Engineer: What surface does the binder cover on this target, a MarR-type helix-turn-helix domain protein from a Chloroflexota bacterium?

Target: MSHFEFAVMVALSRQPGRSLQLKDLAVVANGSLSRLSHVISRLERHGWVRRTRGIKGRATNAELTSKGYQKVSAAGPIHFQEVRRLVFDVLTPDEVTALEHVAARLNVGLLRRSS

Starting binder, 63 residues: PLLYIIGFLWLIVDLYRVPDPNNIFKGIERAERRMLEAGKKAGVSEEETRLMHAKNVVSLFSQ

A model of the two together, with the target as the first chain:
């Protein structure tokens, strides 16, 4: 399972019904619908994702199957280890604490009225 | 855009602080909850906020 395939499956797992329209998933994946369609086809062949029809018959959803949910949950430690090596190993605990403080301050600013 | 940036910072922080690597989904879920709360206060729909969080997750894990 590639990092991109893993990330797509995690994204689906966080959606209501573990399902998302392909157009929205393409936006989430920051990619083209064509690239996403190829990835979805591979995931479908493994039985991890299935295509479902939307209400009007033109919309296509990708839905994470029970097998896919189990697979992505089991693959988590492997993909986390790589993110840790690339991102977290370059950060100190103090820098992470600073990031949390920055996020908290920006969140206050998000709610604050301009004057 | 600001909620999107704040959410990415939360994702970094919450994943960094996962006590057990086998529980990365706890970090992802925690960051999601923080983002949903902030989105609600900022008038962003839950559906839209979940898409923003998903995009942050894909961006982080696809690099």
């Amino acid at each position: 399972m590639s990092h991109f395939e893993f990330a797509v499956m995690v994204a689906l797992s966080r959606q209501p019904g573990r399902s998302l329209q392909l157009k929205d998933l393409a936006v989430v994946a920051n990619g083209s619908l064509s690239r996403l369609s190829h990835v979805i086809s591979r995931l479908e062949r493994h039985g991890w994702v299935r295509r479902t029809r939307g209400i009007k018959g033109r919309a296509t959803n990708a839905e994470l199957t029970s097998k896919g949910y189990q697979k992505v949950s089991a693959a988590g430690p492997i993909h986390f280890q790589e993110v840790r090596r690339l991102v977290f190993d370059v950060l100190t605990p103090d820098e992470v604490t600073a990031l949390e403080h920055v996020a908290a301050r920006l969140n206050v600013g998000l709610l604050r009225r301009s004057s | 855009p600001l909620l999107y940036i704040i959410g990415f910072l939360w994702l970094i922080v919450d994943l960094y602080r996962v006590p057990d690597p086998n529980n990365i989904f706890k970090g992802i879920e925690r960051a999601e909850r923080r983002m949903l709360e902030a989105g609600k206060k900022a008038g962003v729909s839950e559906e839209e906020t979940r898409l923003m969080h998903a995009k942050n997750v894909v961006s982080l894990f696809s690099q």

Analyst: A largely nonpolar, helical one. Binder helix 1 lies along the target's Phe88 and Val96 to Leu110, helix 2 meets Arg14 and Phe80, and helix 3 covers Val10, Val28 and Val83. All structures and outcomes here come from computation, not measurement.

Engineer: The binder's Ile28, in helix 2, rests against the target's Arg14, while its terminal Gln63 has no lasting contact. Is I28N with Q63L a predicted improvement?

Analyst: No, a step backward. Asn28 only grazes the target's Val10 and Arg14, and Leu63 its Leu86 and Val87. Lost nonpolar packing may be responsible, but the changes aren't separated.

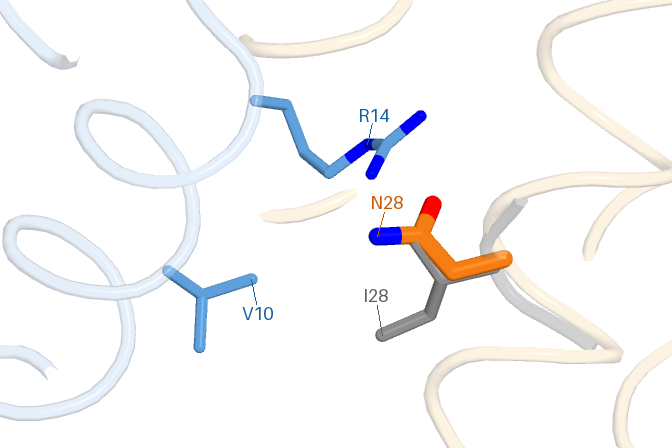
I28N near the target's Val10 and Arg14, with the old side chain gray, the new one orange and target residues blue. Dashes in these pictures mark polar contacts in a single prediction; the discussion ignores those that don't recur across predictions.

Engineer: Binder Leu2 sits on target Leu106 and Leu110, and binder Glu32 forms a salt bridge with Arg14. Is the L2F, E32V variant expected to bind less or more avidly?

Analyst: Far less avidly, with no reliable binding position emerging. Crowding by the ring or the loss of a polar partner for Arg14 could contribute.

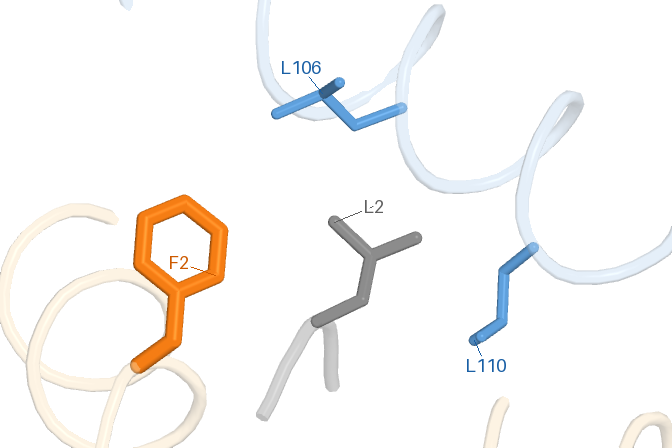
L2F overlaid on the earlier design's pose, beside target Leu106 and Leu110.

Engineer: Leu9 in helix 1 touches the target's Ala103. Does L9I retain less predicted affinity?

Analyst: No, about the same. Ile9 adds target Leu99, while binder Arg50 loses Arg14 and Pro16. Either nonpolar shape seems to fit.

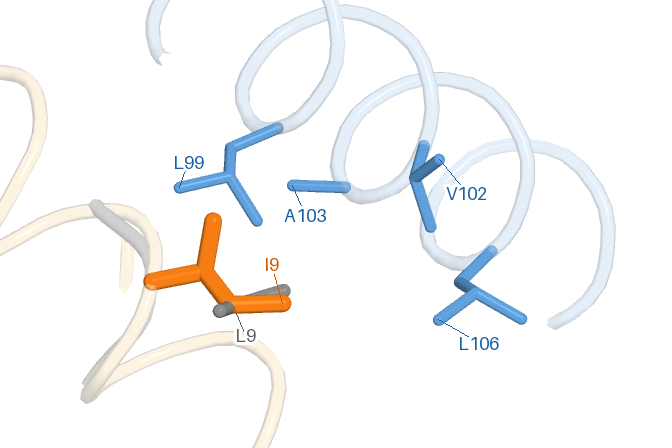
L9I with target Leu99, Val102, Ala103 and Leu106.

Engineer: Binder Glu29 only brushes Arg14. Does E29A favour or disfavour modelled binding?

Analyst: Neither, it seems. Ala29 is equally peripheral, so the acid apparently contributes little in this design.

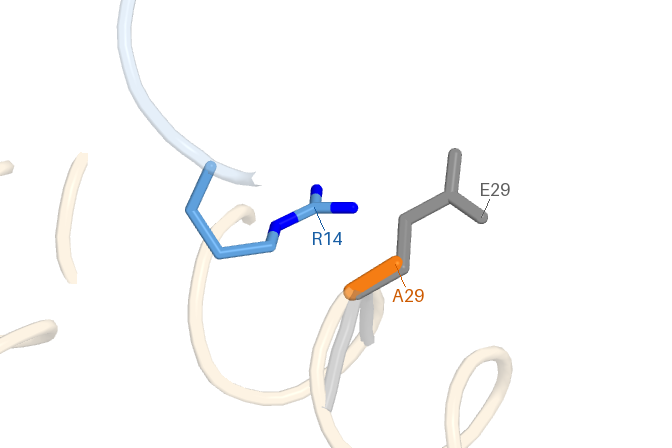
E29A beside target Arg14.

Engineer: Tyr16 in helix 1 covers the target's Phe88, Pro93 and Val96. I need a binder at least as good as the current lead. Does Y16W clear that bar?

Analyst: Yes, it's predicted to match it. Trp16 covers the same patch, and binder Lys55 gains a hydrogen bond to Asn30. Extra bulk seems to offer little.

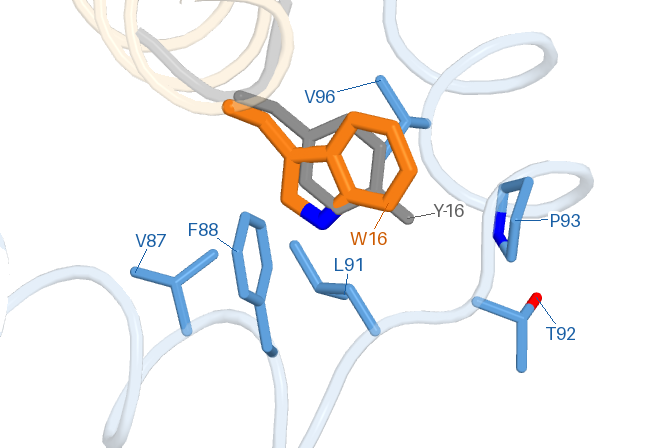
Y16W among target Val87, Phe88, Pro93 and Val96.

Engineer: Is Y16L an improvement when paired with P21I, at a binder loop proline that skims the target's Pro77 and Phe80?

Analyst: No, it's a predicted setback. Leu16 trades Pro93 for Arg84 and Val87, and Ile21 lies on Pro77, Phe80 and Gln81. However, binder Ile12 and Leu15 lose Phe88, and Leu2 loses Leu106, suggesting that helix 1 shifts.

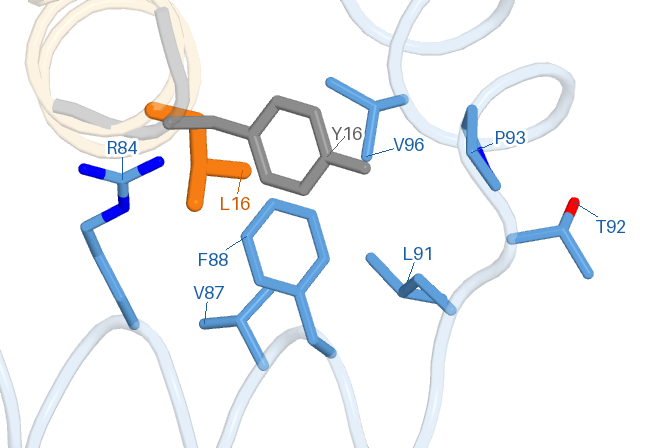
Y16L with target Arg84, Val87, Phe88, Pro93 and Val96.

Engineer: Binder Arg17 pairs with the target's Glu100. Should R17K bind less or more avidly?

Analyst: About equally, by prediction. Lysine keeps the salt bridge, so either positive side chain appears to serve.

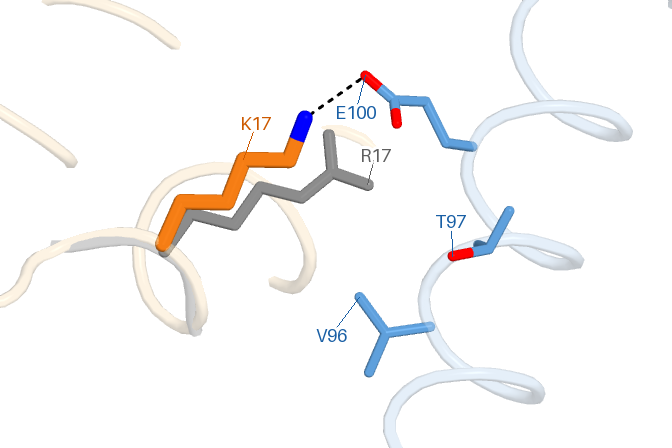
R17K near target Val96, Thr97 and Glu100.

Engineer: Y16S removes the binder's ring from Phe88, Pro93 and Val96. Does it retain less affinity?

Analyst: No, computed affinity is about level. Ser16 still meets Phe88 and Val96, and binder Phe61 picks up Phe80. The ring looks dispensable.

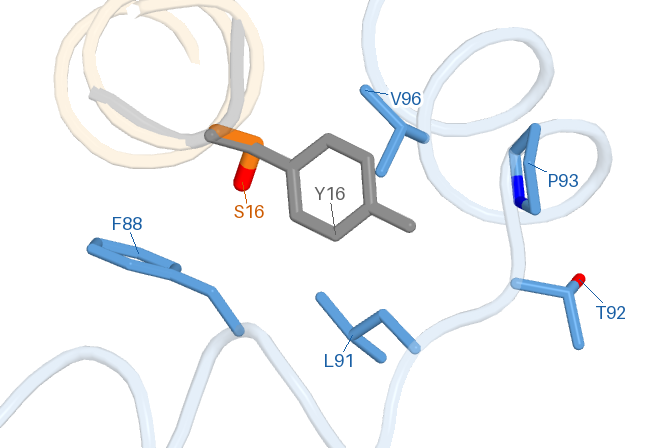
Y16S beside target Phe88, Pro93 and Val96.

Engineer: The binder's loop residue Asn22 grazes target Pro77, and Ile24 in helix 2 lies on Gly76 and Phe80. Do N22S and I24F favour binding?

Analyst: They favour it in the prediction, and this becomes the current lead. Ser22 stays marginal, while Phe24 adds the target's Phe6 and Pro77. Binder Val18 gains Phe80 and a backbone hydrogen bond to Arg84. The ring plausibly fills space left by glycine's missing side chain, though neither change is tested alone.

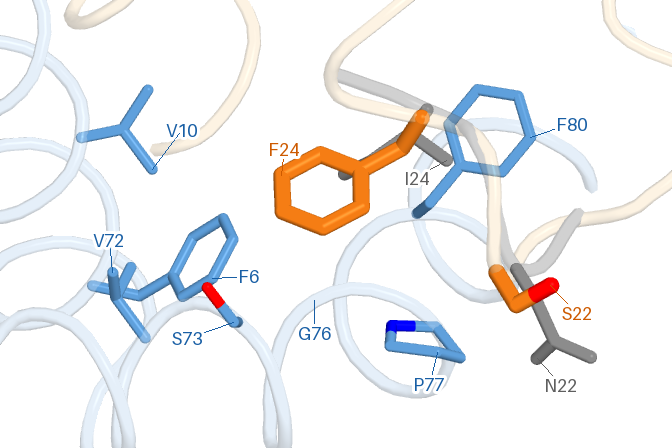
I24F and N22S with target Phe6, Gly76, Pro77 and Phe80.

Engineer: Binder Leu9 now touches Val102 and Ala103. Does L9I at least equal the current lead?

Analyst: Yes, it's a predicted match. Ile9 swaps Val102 for Leu99, which binder Val13 gives up, so packing seems merely redistributed. Leucine stays.

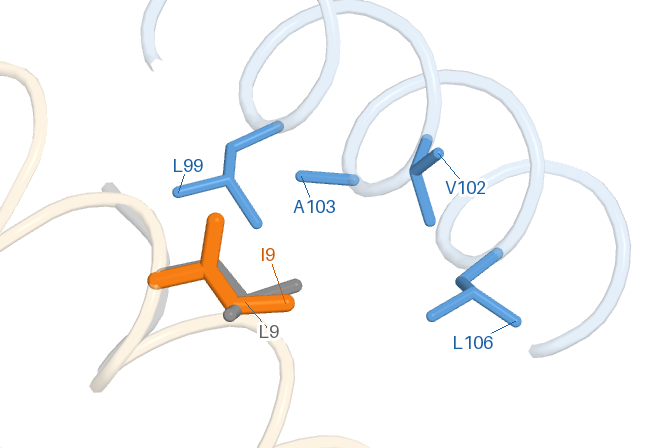
L9I among target Leu99, Val102, Ala103 and Leu106.

Engineer: Ala31 in helix 2 makes no consistent target contact. Is A31S an improvement?

Analyst: Yes, a predicted improvement, and it's carried forward. Ser31 has no consistent contact either, and binder Val18 loses Phe80, so the contacts don't explain the gain.

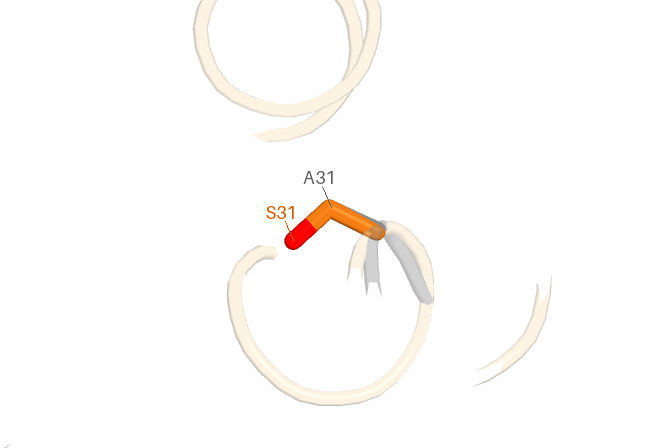
A31S, with no target residue close enough to draw.

Engineer: Binder Trp10 lies on Ala103 and Asn107, and Val18's backbone bonds to Arg84. Does W10R with V18F bind less or more avidly?

Analyst: Less avidly, as modelled. Arg10 hardly reaches Ala103, Ala104 and Asn107, while Phe18 loses the hydrogen bond and only skims Phe80. Losing either the broad ring's cover or the loop's bond could explain it.

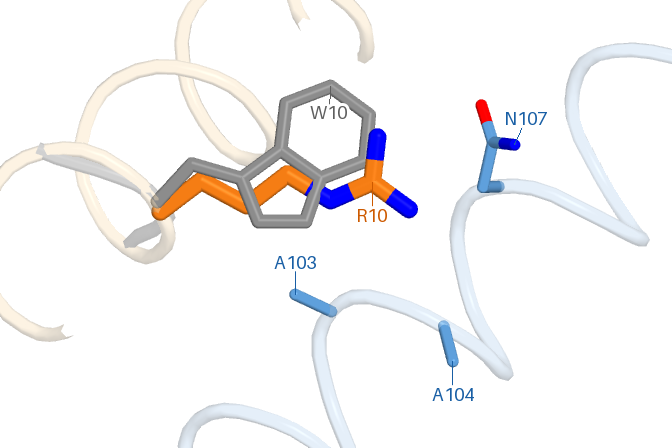
W10R beside target Ala103, Ala104 and Asn107.

Engineer: Leu60 in helix 3 contacts the target's Val83. Does L60I retain less affinity?

Analyst: No, it's expected to hold more, and becomes the current lead. Ile60 still meets Val83, while binder Val18 regains Phe80 and Gln63's backbone bonds to His3. The different branching may let the helix settle better.

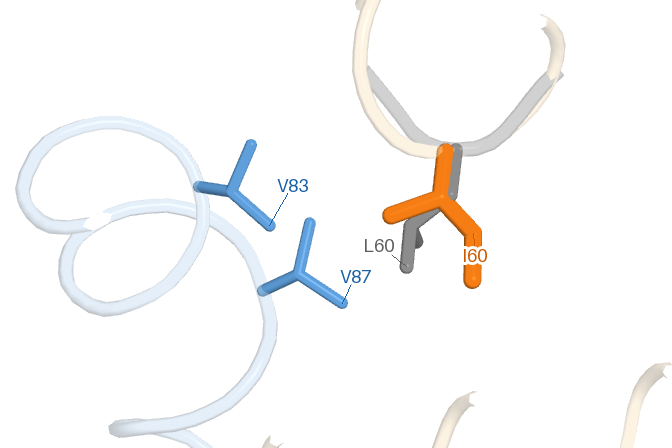
L60I near target Val83 and Val87.

Engineer: Binder Glu29 and Glu32 now both form salt bridges with Arg14, and Glu29 also leans on it. Do E29D and E32Q favour binding?

Analyst: The predictions favour the pair, so both are kept. Asp29 preserves the packing and salt bridge, while Gln32 hydrogen-bonds to Arg14's backbone. One acid may suffice, leaving a neutral amide to serve the main chain.

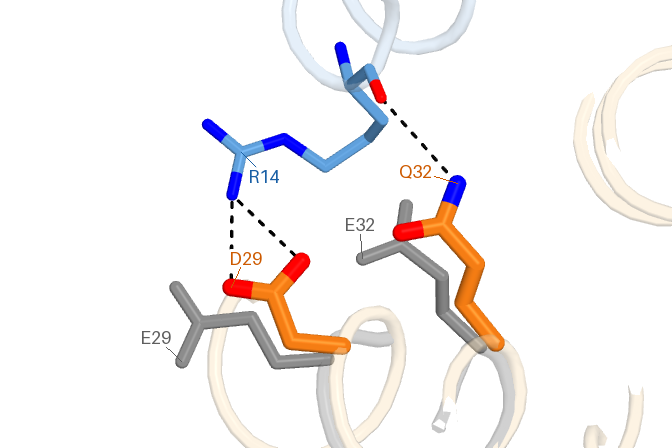
E29D and E32Q around target Arg14.

Engineer: Binder Ile60 has only light contact with Val83 in the current lead. Does I60W clear the bar?

Analyst: No, it's predicted to fall far short. Trp60 reaches Val83 and Phe88, but binder Leu2 loses Leu106 and Leu110, and Leu9 loses Ala103. The bulky ring probably displaces helix 1, despite new contacts there.

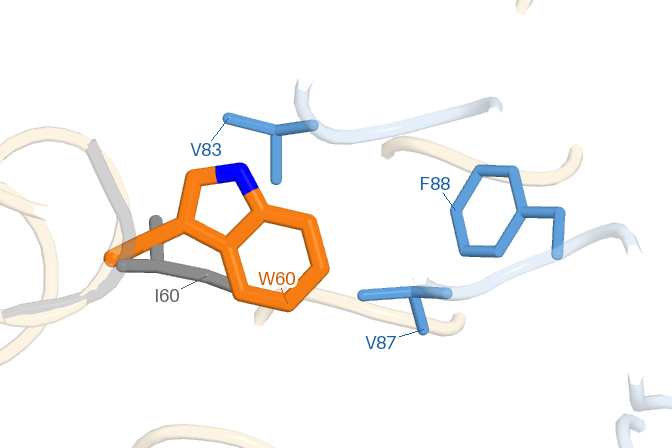
I60W with target Val83, Val87 and Phe88.

Engineer: Ala38 in helix 2 brushes target Asn107 and Leu110, and Ala54 in helix 3 sits on Val28. Is A38T with A54Q an improvement?

Analyst: No, a large predicted step backward. Thr38 hydrogen-bonds to Asn107 and Gln54 adds Ala11, but binder Gln32, Arg50 and Val57 lose their contacts with Arg14, Pro16 and Val10, respectively. Either larger side chain might wedge the surfaces apart.

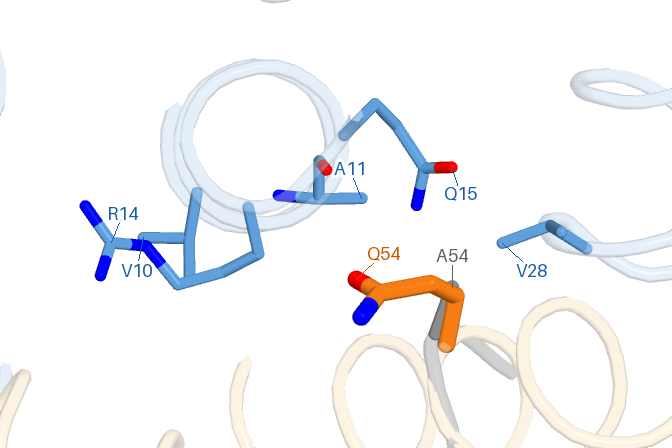
A54Q among target Val10, Ala11, Arg14, Gln15 and Val28.

Engineer: Binder Tyr16 now bonds to the target's Leu91 backbone, besides covering Phe88, Pro93 and Val96. Does Y16W bind less or more avidly here?

Analyst: About equally, in the prediction, so tyrosine stays. Trp16 adds packing on Leu91 and a bond to Phe88's backbone, while binder Pro21 loses Phe80. Added contacts here again seem to buy little.

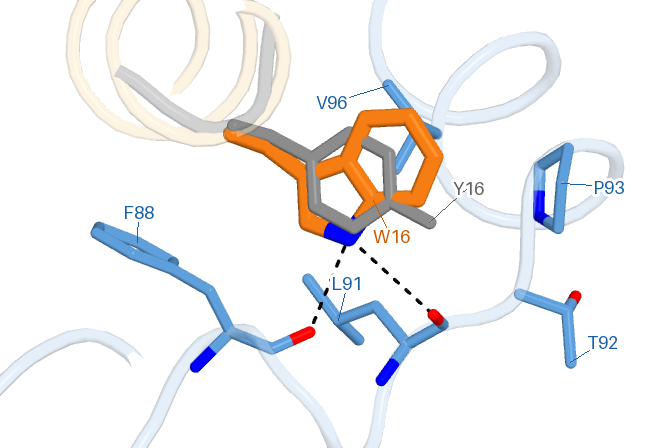
Y16W with target Phe88, Leu91, Pro93 and Val96.

Engineer: Which design is best overall?

Analyst: The one carrying N22S, I24F, E29D, A31S, E32Q and L60I. It's predicted to bind far better than the start, with a confidently modelled interface.

Final binder: PLLYIIGFLWLIVDLYRVPDPSNFFKGIDRSQRRMLEAGKKAGVSEEETRLMHAKNVVSIFSQ

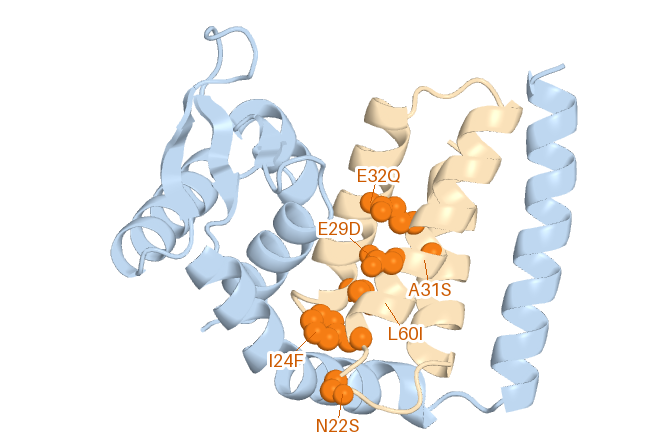
The final complex, with the target pale blue, the binder pale orange and side chains that differ from the start as orange spheres.

Engineer: What does this target want from a binder?

Analyst: The predictions favour a nonpolar helix 1 face, with binder Leu2, Ile6, Leu9, Trp10 and Val13 along the target's Val96 to Leu110, and Ile12 and Leu15 on Phe88. Binder Phe24 and Phe61 supply rings against target Phe6 and Phe80, while Ala54 and Val58 fit closely against Val28. Several of these are never varied, so their roles are inferred from contacts.

For polar partners, the favoured design offers Glu100 a positive residue at binder position 17, and surrounds Arg14 with nonpolar Ile28, acidic Asp29 and neutral Gln32. Position 16 accepts tyrosine, tryptophan or serine, and position 9 leucine or isoleucine. Position 60 does best with isoleucine.

The predictions argue against tryptophan at 60 and, more tentatively because these come in paired changes, against enlarging Leu2, Ala38 or Ala54, or making Trp10 or Ile28 polar. Above all, avoid gaining a local contact at the cost of packing along the rest of the interface.